Q: The target is human RNA-binding protein 26 (RBM26): TKLELRKVPPELNNISKLNEHFSRFGTLVNLQVAYNGDPEGALIQFATYEEAKKAISSTEAVLNNRFIKVYWHRE

The starting antibody Fv, numbered sequentially along each chain, is: VH: QVQLQESGAGLVKPSETLSLTCGVAGGSFSSYYWSWIRQPPGKGLEWIGDIYHSGSTNYNPSLKSRVTISVDTSKSQFSLKLSSVTAADTAVYYCARSPMYSQTDAGWFDYWGQGTLVTVSS VL: DIQMTQSPSILSASVGDRVTITCRASQSIDSWLAWYQQKPGKAPTLVIYDASSLESGVPSRFSGTESGTEFTLTISSLQPDDFATYYCQQYDRYPLTFGQGTKLEIK

Structure prediction before any mutation:
Amino acid sequence: TKLELRKVPPELNNISKLNEHFSRFGTLVNLQVAYNGDPEGALIQFATYEEAKKAISSTEAVLNNRFIKVYWHRE
Amino acid sequence: QVQLQESGAGLVKPSETLSLTCGVAGGSFSSYYWSWIRQPPGKGLEWIGDIYHSGSTNYNPSLKSRVTISVDTSKSQFSLKLSSVTAADTAVYYCARSPMYSQTDAGWFDYWGQGTLVTVSS
Amino acid sequence: DIQMTQSPSILSASVGDRVTITCRASQSIDSWLAWYQQKPGKAPTLVIYDASSLESGVPSRFSGTESGTEFTLTISSLQPDDFATYYCQQYDRYPLTFGQGTKLEIK
């Protein structure tokens, strides 16, 4: 249910901006900026797998930036 | 085959607004990023910004206070306005397309217009 | 912003020579780099994308390699049609940036 973002511009890597984009796909239960010490990284956790799958499968550019990378998070 | 062609005035007075249109023929307009790129005579290339068919834009921070890029999907056209021009804005202006957005990391330019020189002079 | 630094600025060579042009990124850009060829009065044309992938229709004498943040365009046996200016361009992140260019001239 967790997605990891990489290459998020630091000026966009904040809770307000990330919530604005990702809440359209479902209920967010966890949102961490600067994830794992990476100022360009973030962690997004949805309540359900289907919501996370909807988000990662979207063709809509994350935060209007086509170069932001979205991955399934691995523990 | 996709063809891109720039059009607009070739001479602009200082402090006025540079305005160009890129017409897109022979291909789909949707699902591509469309860019403006400029090249001062004898110098290198500078990316100005891009636009998606939705109207979403990204601008070079060095120019963003003066740049507006817009799209008219019904005409398969996108445009550039650059305000408050000076002699430093004299350049050949190109429009260009990146490959279909659904491709990962496809930020190169596969099709370019022929370019149009815009001179900023009194 | 990611700066792309090309070297040399001008390269003089003869037909048949093997030539190399280098582009260095100011930070890691993975393989997200393209090379363009531009002839006077014409728009740039794509030669290499993703650091090493040859664009369709481009002669096999062109190749690209990468090592860390350094990217190299090689022409294995220079032909008359290859005299032009070459630019690298990164697309790892916005703003998209180009190297300043390398002019390849007849010696």

A: Every structure and change in binding described here is predicted, not measured.

Q: In the binder's heavy chain, the H:Thr57 backbone hydrogen-bonds to target Asn64, while H:Met100 has no steady contact. Does the H:p.Thr57Leu/H:p.Met100Gln mutant hold onto the target as well as before?

A: Yes, about as well, by prediction. Neither new residue makes a steady contact, but H:Ser56 picks up target Asn64, perhaps compensating. The starting design remains the template.

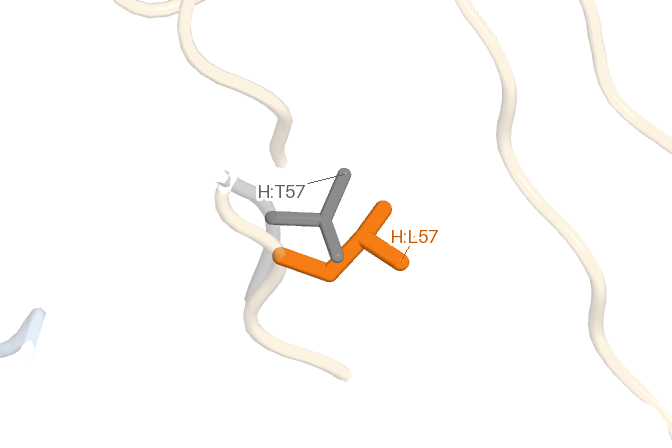
H:p.Thr57Leu is shown with the old side chain gray and the new one orange; target residues, blue elsewhere, are too distant to appear. The close-ups each come from a single predicted structure, whose polar contacts are dashed; the text follows the consensus of the predictions, so the two can differ.

Q: H:Ser98 hydrogen-bonds to target Arg66. So does the light chain's L:Tyr94, which also lies against target Asn65, Arg66 and Phe67. Does H:p.Ser98Trp/L:p.Tyr94Thr hurt or help binding?

A: It is predicted to hurt. Both new residues touch target Phe67, and the tryptophan also meets Arg66, but both hydrogen bonds disappear and the binder shifts. Either change could be responsible.

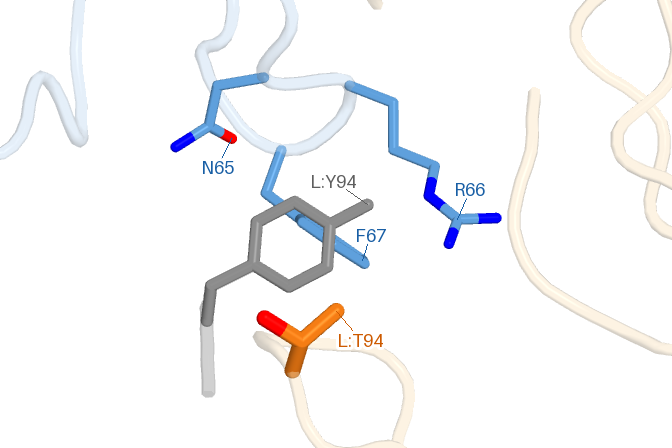
L:p.Tyr94Thr is shown with target Asn65, Arg66 and Phe67.

Q: H:Tyr101 rests against target Thr59, Ala61 and Arg66, while H:Met100 has no steady partner. Does H:p.Met100Tyr/H:p.Tyr101Lys impair binding?

A: No, predicted binding improves, and this mutant becomes the template. H:Tyr100 contacts target Thr59 and Arg66 and hydrogen-bonds to the Thr59 backbone, while H:Lys101 makes no lasting contact. A tyrosine may reach this patch better from position 100, though neither change is tested alone.

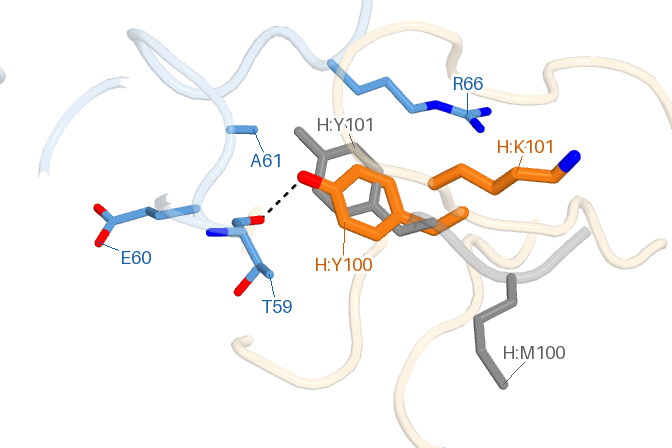
H:p.Met100Tyr/H:p.Tyr101Lys is shown with target Thr59, Glu60, Ala61 and Arg66.

Q: H:Asn58 hydrogen-bonds to the backbone of target Asn64. Is H:p.Asn58Leu expected to keep, gain or lose binding?

A: It is expected to lose a great deal, and the binder can no longer be placed reliably. Leucine is similar in size, but its side chain cannot hydrogen-bond, which suggests that the amide is an important anchor.

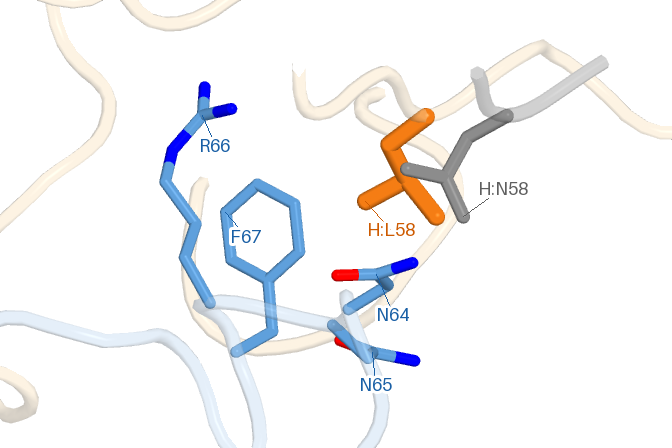
H:p.Asn58Leu is shown with target Asn64, Asn65, Arg66 and Phe67.

Q: H:Asp50 forms a salt bridge with target Arg66. Does H:p.Asp50Tyr weaken or strengthen the association?

A: It greatly weakens the predicted association, leaving the bound arrangement uncertain. Tyrosine probably deprives the arginine of its countercharge and may crowd it too.

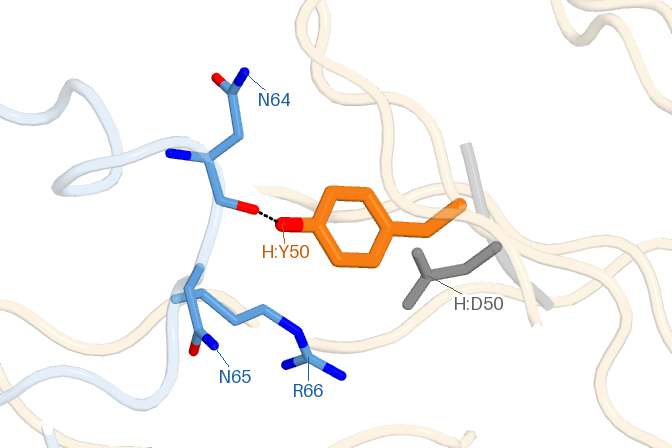
H:p.Asp50Tyr is shown with target Asn64, Asn65 and Arg66.

Q: At that same salt bridge, does the H:p.Asp50Glu mutant hold on as well as the template?

A: Yes, and even better in the prediction, so it is carried forward. H:Glu50 keeps the bridge to target Arg66. Elsewhere, H:Ser102 gains a hydrogen bond to the target Ile56 backbone, and L:Tyr94 lets go of Arg66. The extra methylene may position the negative charge more favorably.

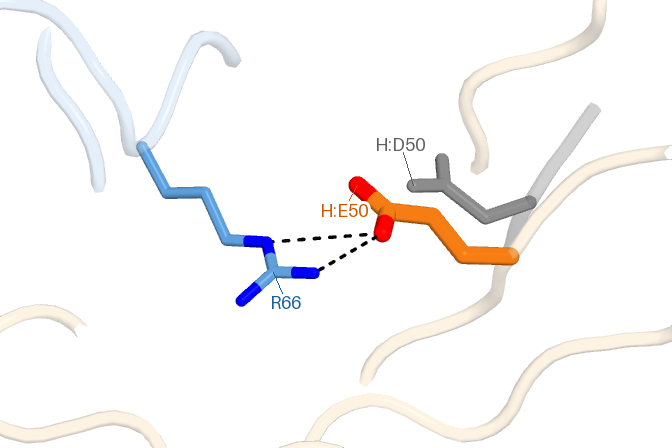
H:p.Asp50Glu is shown with target Arg66.

Q: In this template, H:Tyr100 leans on target Arg66. Does H:p.Tyr100His hurt or help?

A: Neither, as modelled, so tyrosine stays. Histidine touches target Thr59 and hydrogen-bonds to its backbone, while H:Asp105 gains a salt bridge to target Arg66. Either polar aromatic ring seems to suit this spot.

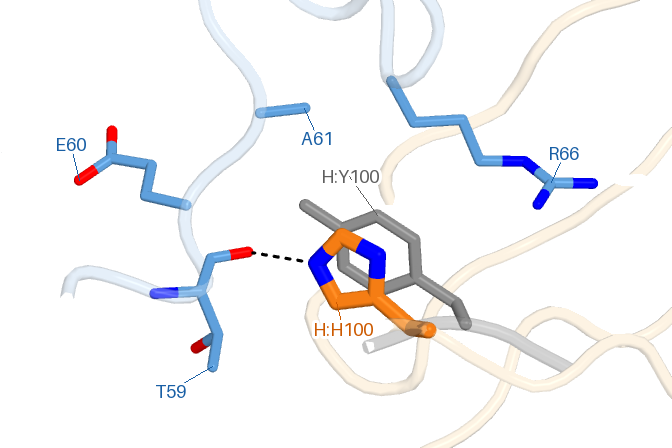
H:p.Tyr100His is shown with target Thr59, Glu60, Ala61 and Arg66.

Q: H:Gln103 sits against target Ile56. Does H:p.Gln103Tyr impair binding?

A: No, predicted binding is about the same, and the template stands. Tyrosine contacts target Ile56, Val62 and Val70, hydrogen-bonds to the Ala55 and Glu60 backbones, and bonds to Lys69 through its own backbone. Hydrogen bonds from H:Ser102 and H:Ala106 are lost, possibly cancelling those gains.

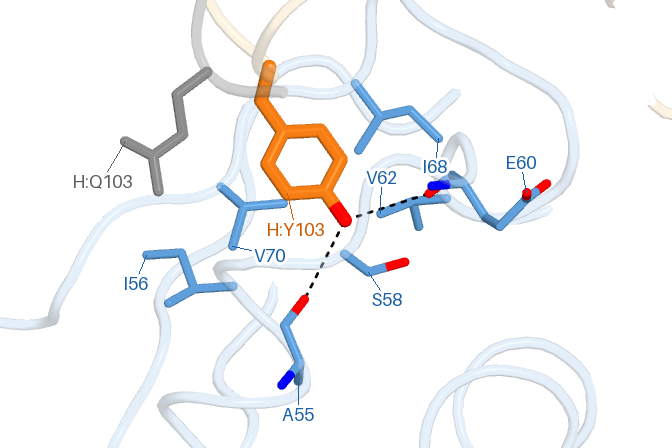
H:p.Gln103Tyr is shown with target residues including Ala55, Ile56, Glu60, Val62 and Val70.

Q: The H:Ala106 backbone hydrogen-bonds to target Arg66. Should H:p.Ala106Tyr keep, gain or lose binding?

A: It is predicted to lose binding. The tyrosine only grazes target Arg66 and Phe67. Its loop neighbors gain contacts, but L:Asp30 loses its salt bridge to target Lys7, and L:Tyr91 leaves Phe67. The ring may be too bulky to fit without disturbing the light chain's grip.

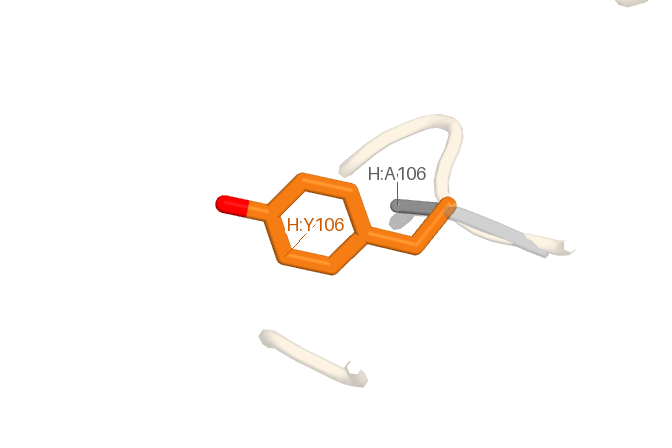
H:p.Ala106Tyr is shown with no target residue near enough to draw.

Q: Returning to H:Gln103 and its contact with target Ile56, does H:p.Gln103Phe weaken or strengthen the association?

A: It does neither in the prediction, so glutamine stays. Phenylalanine touches target Ile56, Ser58, Val62, Lys69 and Val70, and its backbone bonds to Lys69. As with tyrosine, the H:Ser102 and H:Ala106 hydrogen bonds go, so a ring here appears to trade one set of contacts for another.

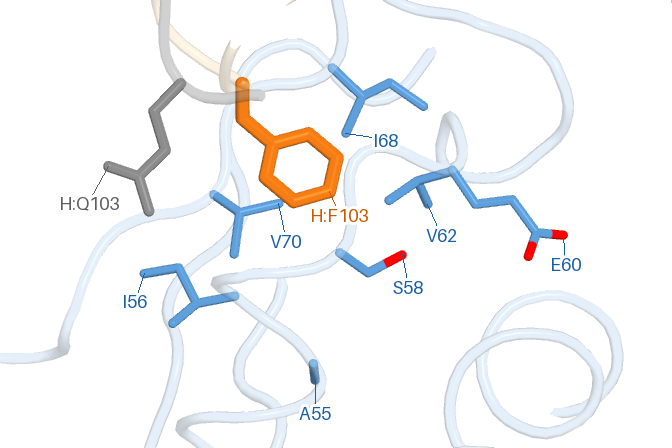
H:p.Gln103Phe is shown with target residues including Ile56, Ser58, Val62 and Val70.

Q: The template still has H:Ala106, with its backbone bond to target Arg66. Does the H:p.Ala106Asn mutant hold on as well?

A: Yes, it is predicted to hold even better, and it becomes the template. Asparagine hydrogen-bonds to both the backbone and side chain of target Arg66 and touches Phe67. H:Gln103 also gains hydrogen bonds to target Lys69 and Val70. A compact amide probably supplies polar contacts where tyrosine cannot settle.

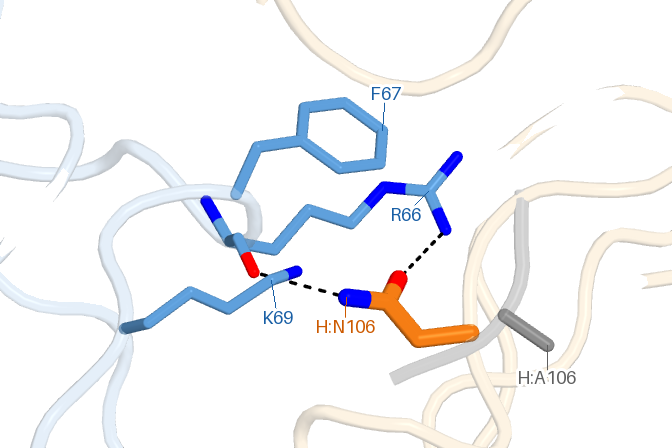
H:p.Ala106Asn is shown with target Arg66, Phe67 and Lys69.

Q: H:Ser56 just brushes target Asn64, and L:Tyr91 lies against target Phe67. Does H:p.Ser56Thr/L:p.Tyr91Met hurt or help?

A: It hurts computed binding. Threonine rests against Asn64 and methionine still meets Phe67, but H:Thr57, H:Pro99 and H:Gln103 lose backbone hydrogen bonds to the target. The added branch or the missing ring could be the cause, and this mutant cannot separate them.

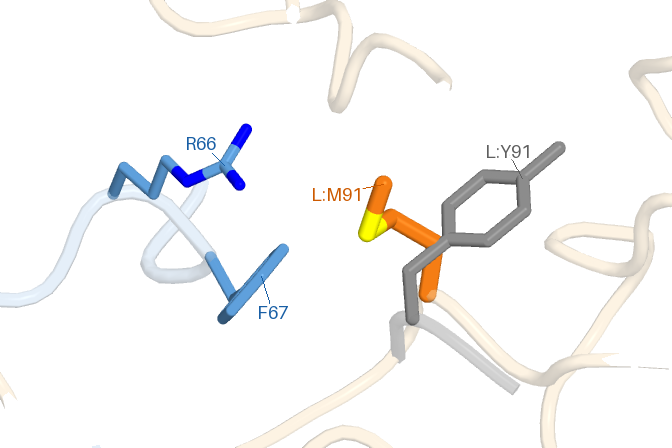
L:p.Tyr91Met is shown with target Arg66 and Phe67.

Q: H:Pro99 hydrogen-bonds through its backbone to target Arg66. Does H:p.Pro99Gln impair binding?

A: Yes, predicted binding is impaired. Glutamine keeps that bond, and although H:Gln103 loses its bond to target Val70, the loop gains other contacts. The contacts offer no clear explanation; proline's rigidity may help shape the loop.

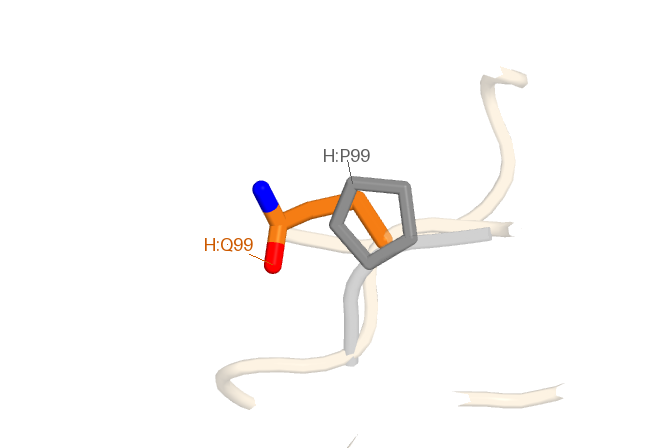
H:p.Pro99Gln is shown with no target residue near enough to draw.

Q: L:Asp92 lies against target Lys7 and forms a salt bridge with it. Is L:p.Asp92Phe likely to keep, gain or lose binding?

A: A large loss is predicted. Phenylalanine still touches Lys7 and bonds to it through the backbone, but the salt bridge is gone, as are hydrogen bonds from H:Ser98 and H:Pro99 to target Arg66. Nonpolar contact is probably a poor substitute for the charge.

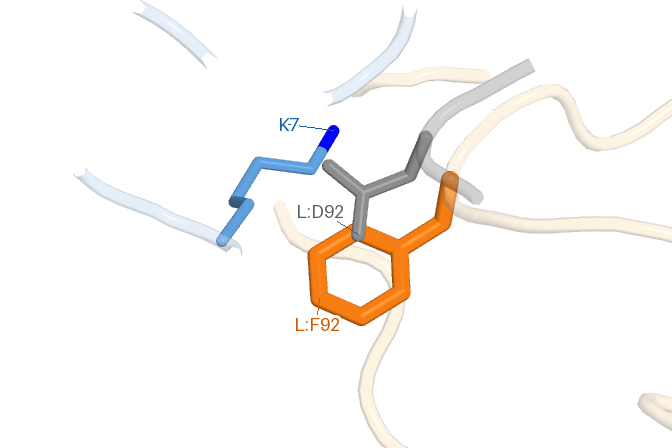
L:p.Asp92Phe is shown with target Lys7.

Q: Which design ranks best overall?

A: The one carrying H:p.Asp50Glu/H:p.Met100Tyr/H:p.Tyr101Lys/H:p.Ala106Asn, with a confidently modelled interface and far better predicted binding than the start. Its sequence is: VH: QVQLQESGAGLVKPSETLSLTCGVAGGSFSSYYWSWIRQPPGKGLEWIGEIYHSGSTNYNPSLKSRVTISVDTSKSQFSLKLSSVTAADTAVYYCARSPYKSQTDNGWFDYWGQGTLVTVSS VL: DIQMTQSPSILSASVGDRVTITCRASQSIDSWLAWYQQKPGKAPTLVIYDASSLESGVPSRFSGTESGTEFTLTISSLQPDDFATYYCQQYDRYPLTFGQGTKLEIK

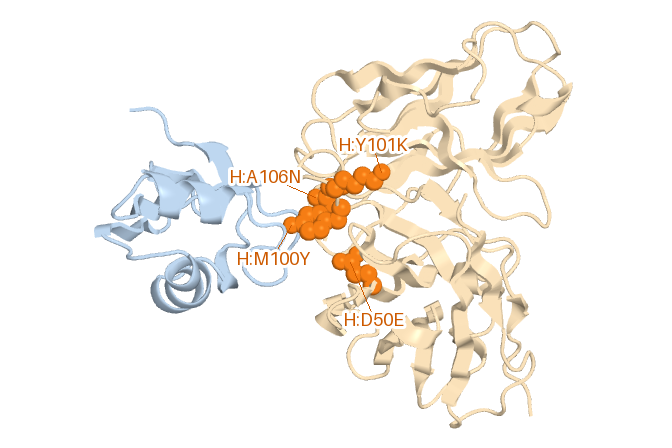
The whole complex is shown with the target pale blue, the binder pale orange and the changed side chains as orange spheres.

Q: What does this target want from a binder?

A: The predictions favor surrounding the target loop from Asn64 to Phe67, especially Arg66. That arginine takes an acid at heavy position 50, preferably glutamate, aromatic contact from H:Tyr33 and H:Tyr100, and hydrogen bonds from H:Ser98, the H:Pro99 backbone and the compact H:Asn106. The H:Asn58 amide holds the target Asn64 backbone, while L:Tyr91, L:Tyr94 and L:Leu96 give target Phe67 a hydrophobic seat. Beyond that loop, L:Asp30 and L:Asp92 pair with target Lys7, and L:Arg93 with target Glu40.

The predictions argue most strongly against putting hydrophobic or aromatic residues in place of H:Glu50, H:Asn58 or L:Asp92. They also disfavor a large ring at heavy position 106 and trading H:Pro99 for glutamine. Histidine at heavy position 100 and aromatics at 103 are tolerated, but extra contacts alone do not ensure better predicted binding.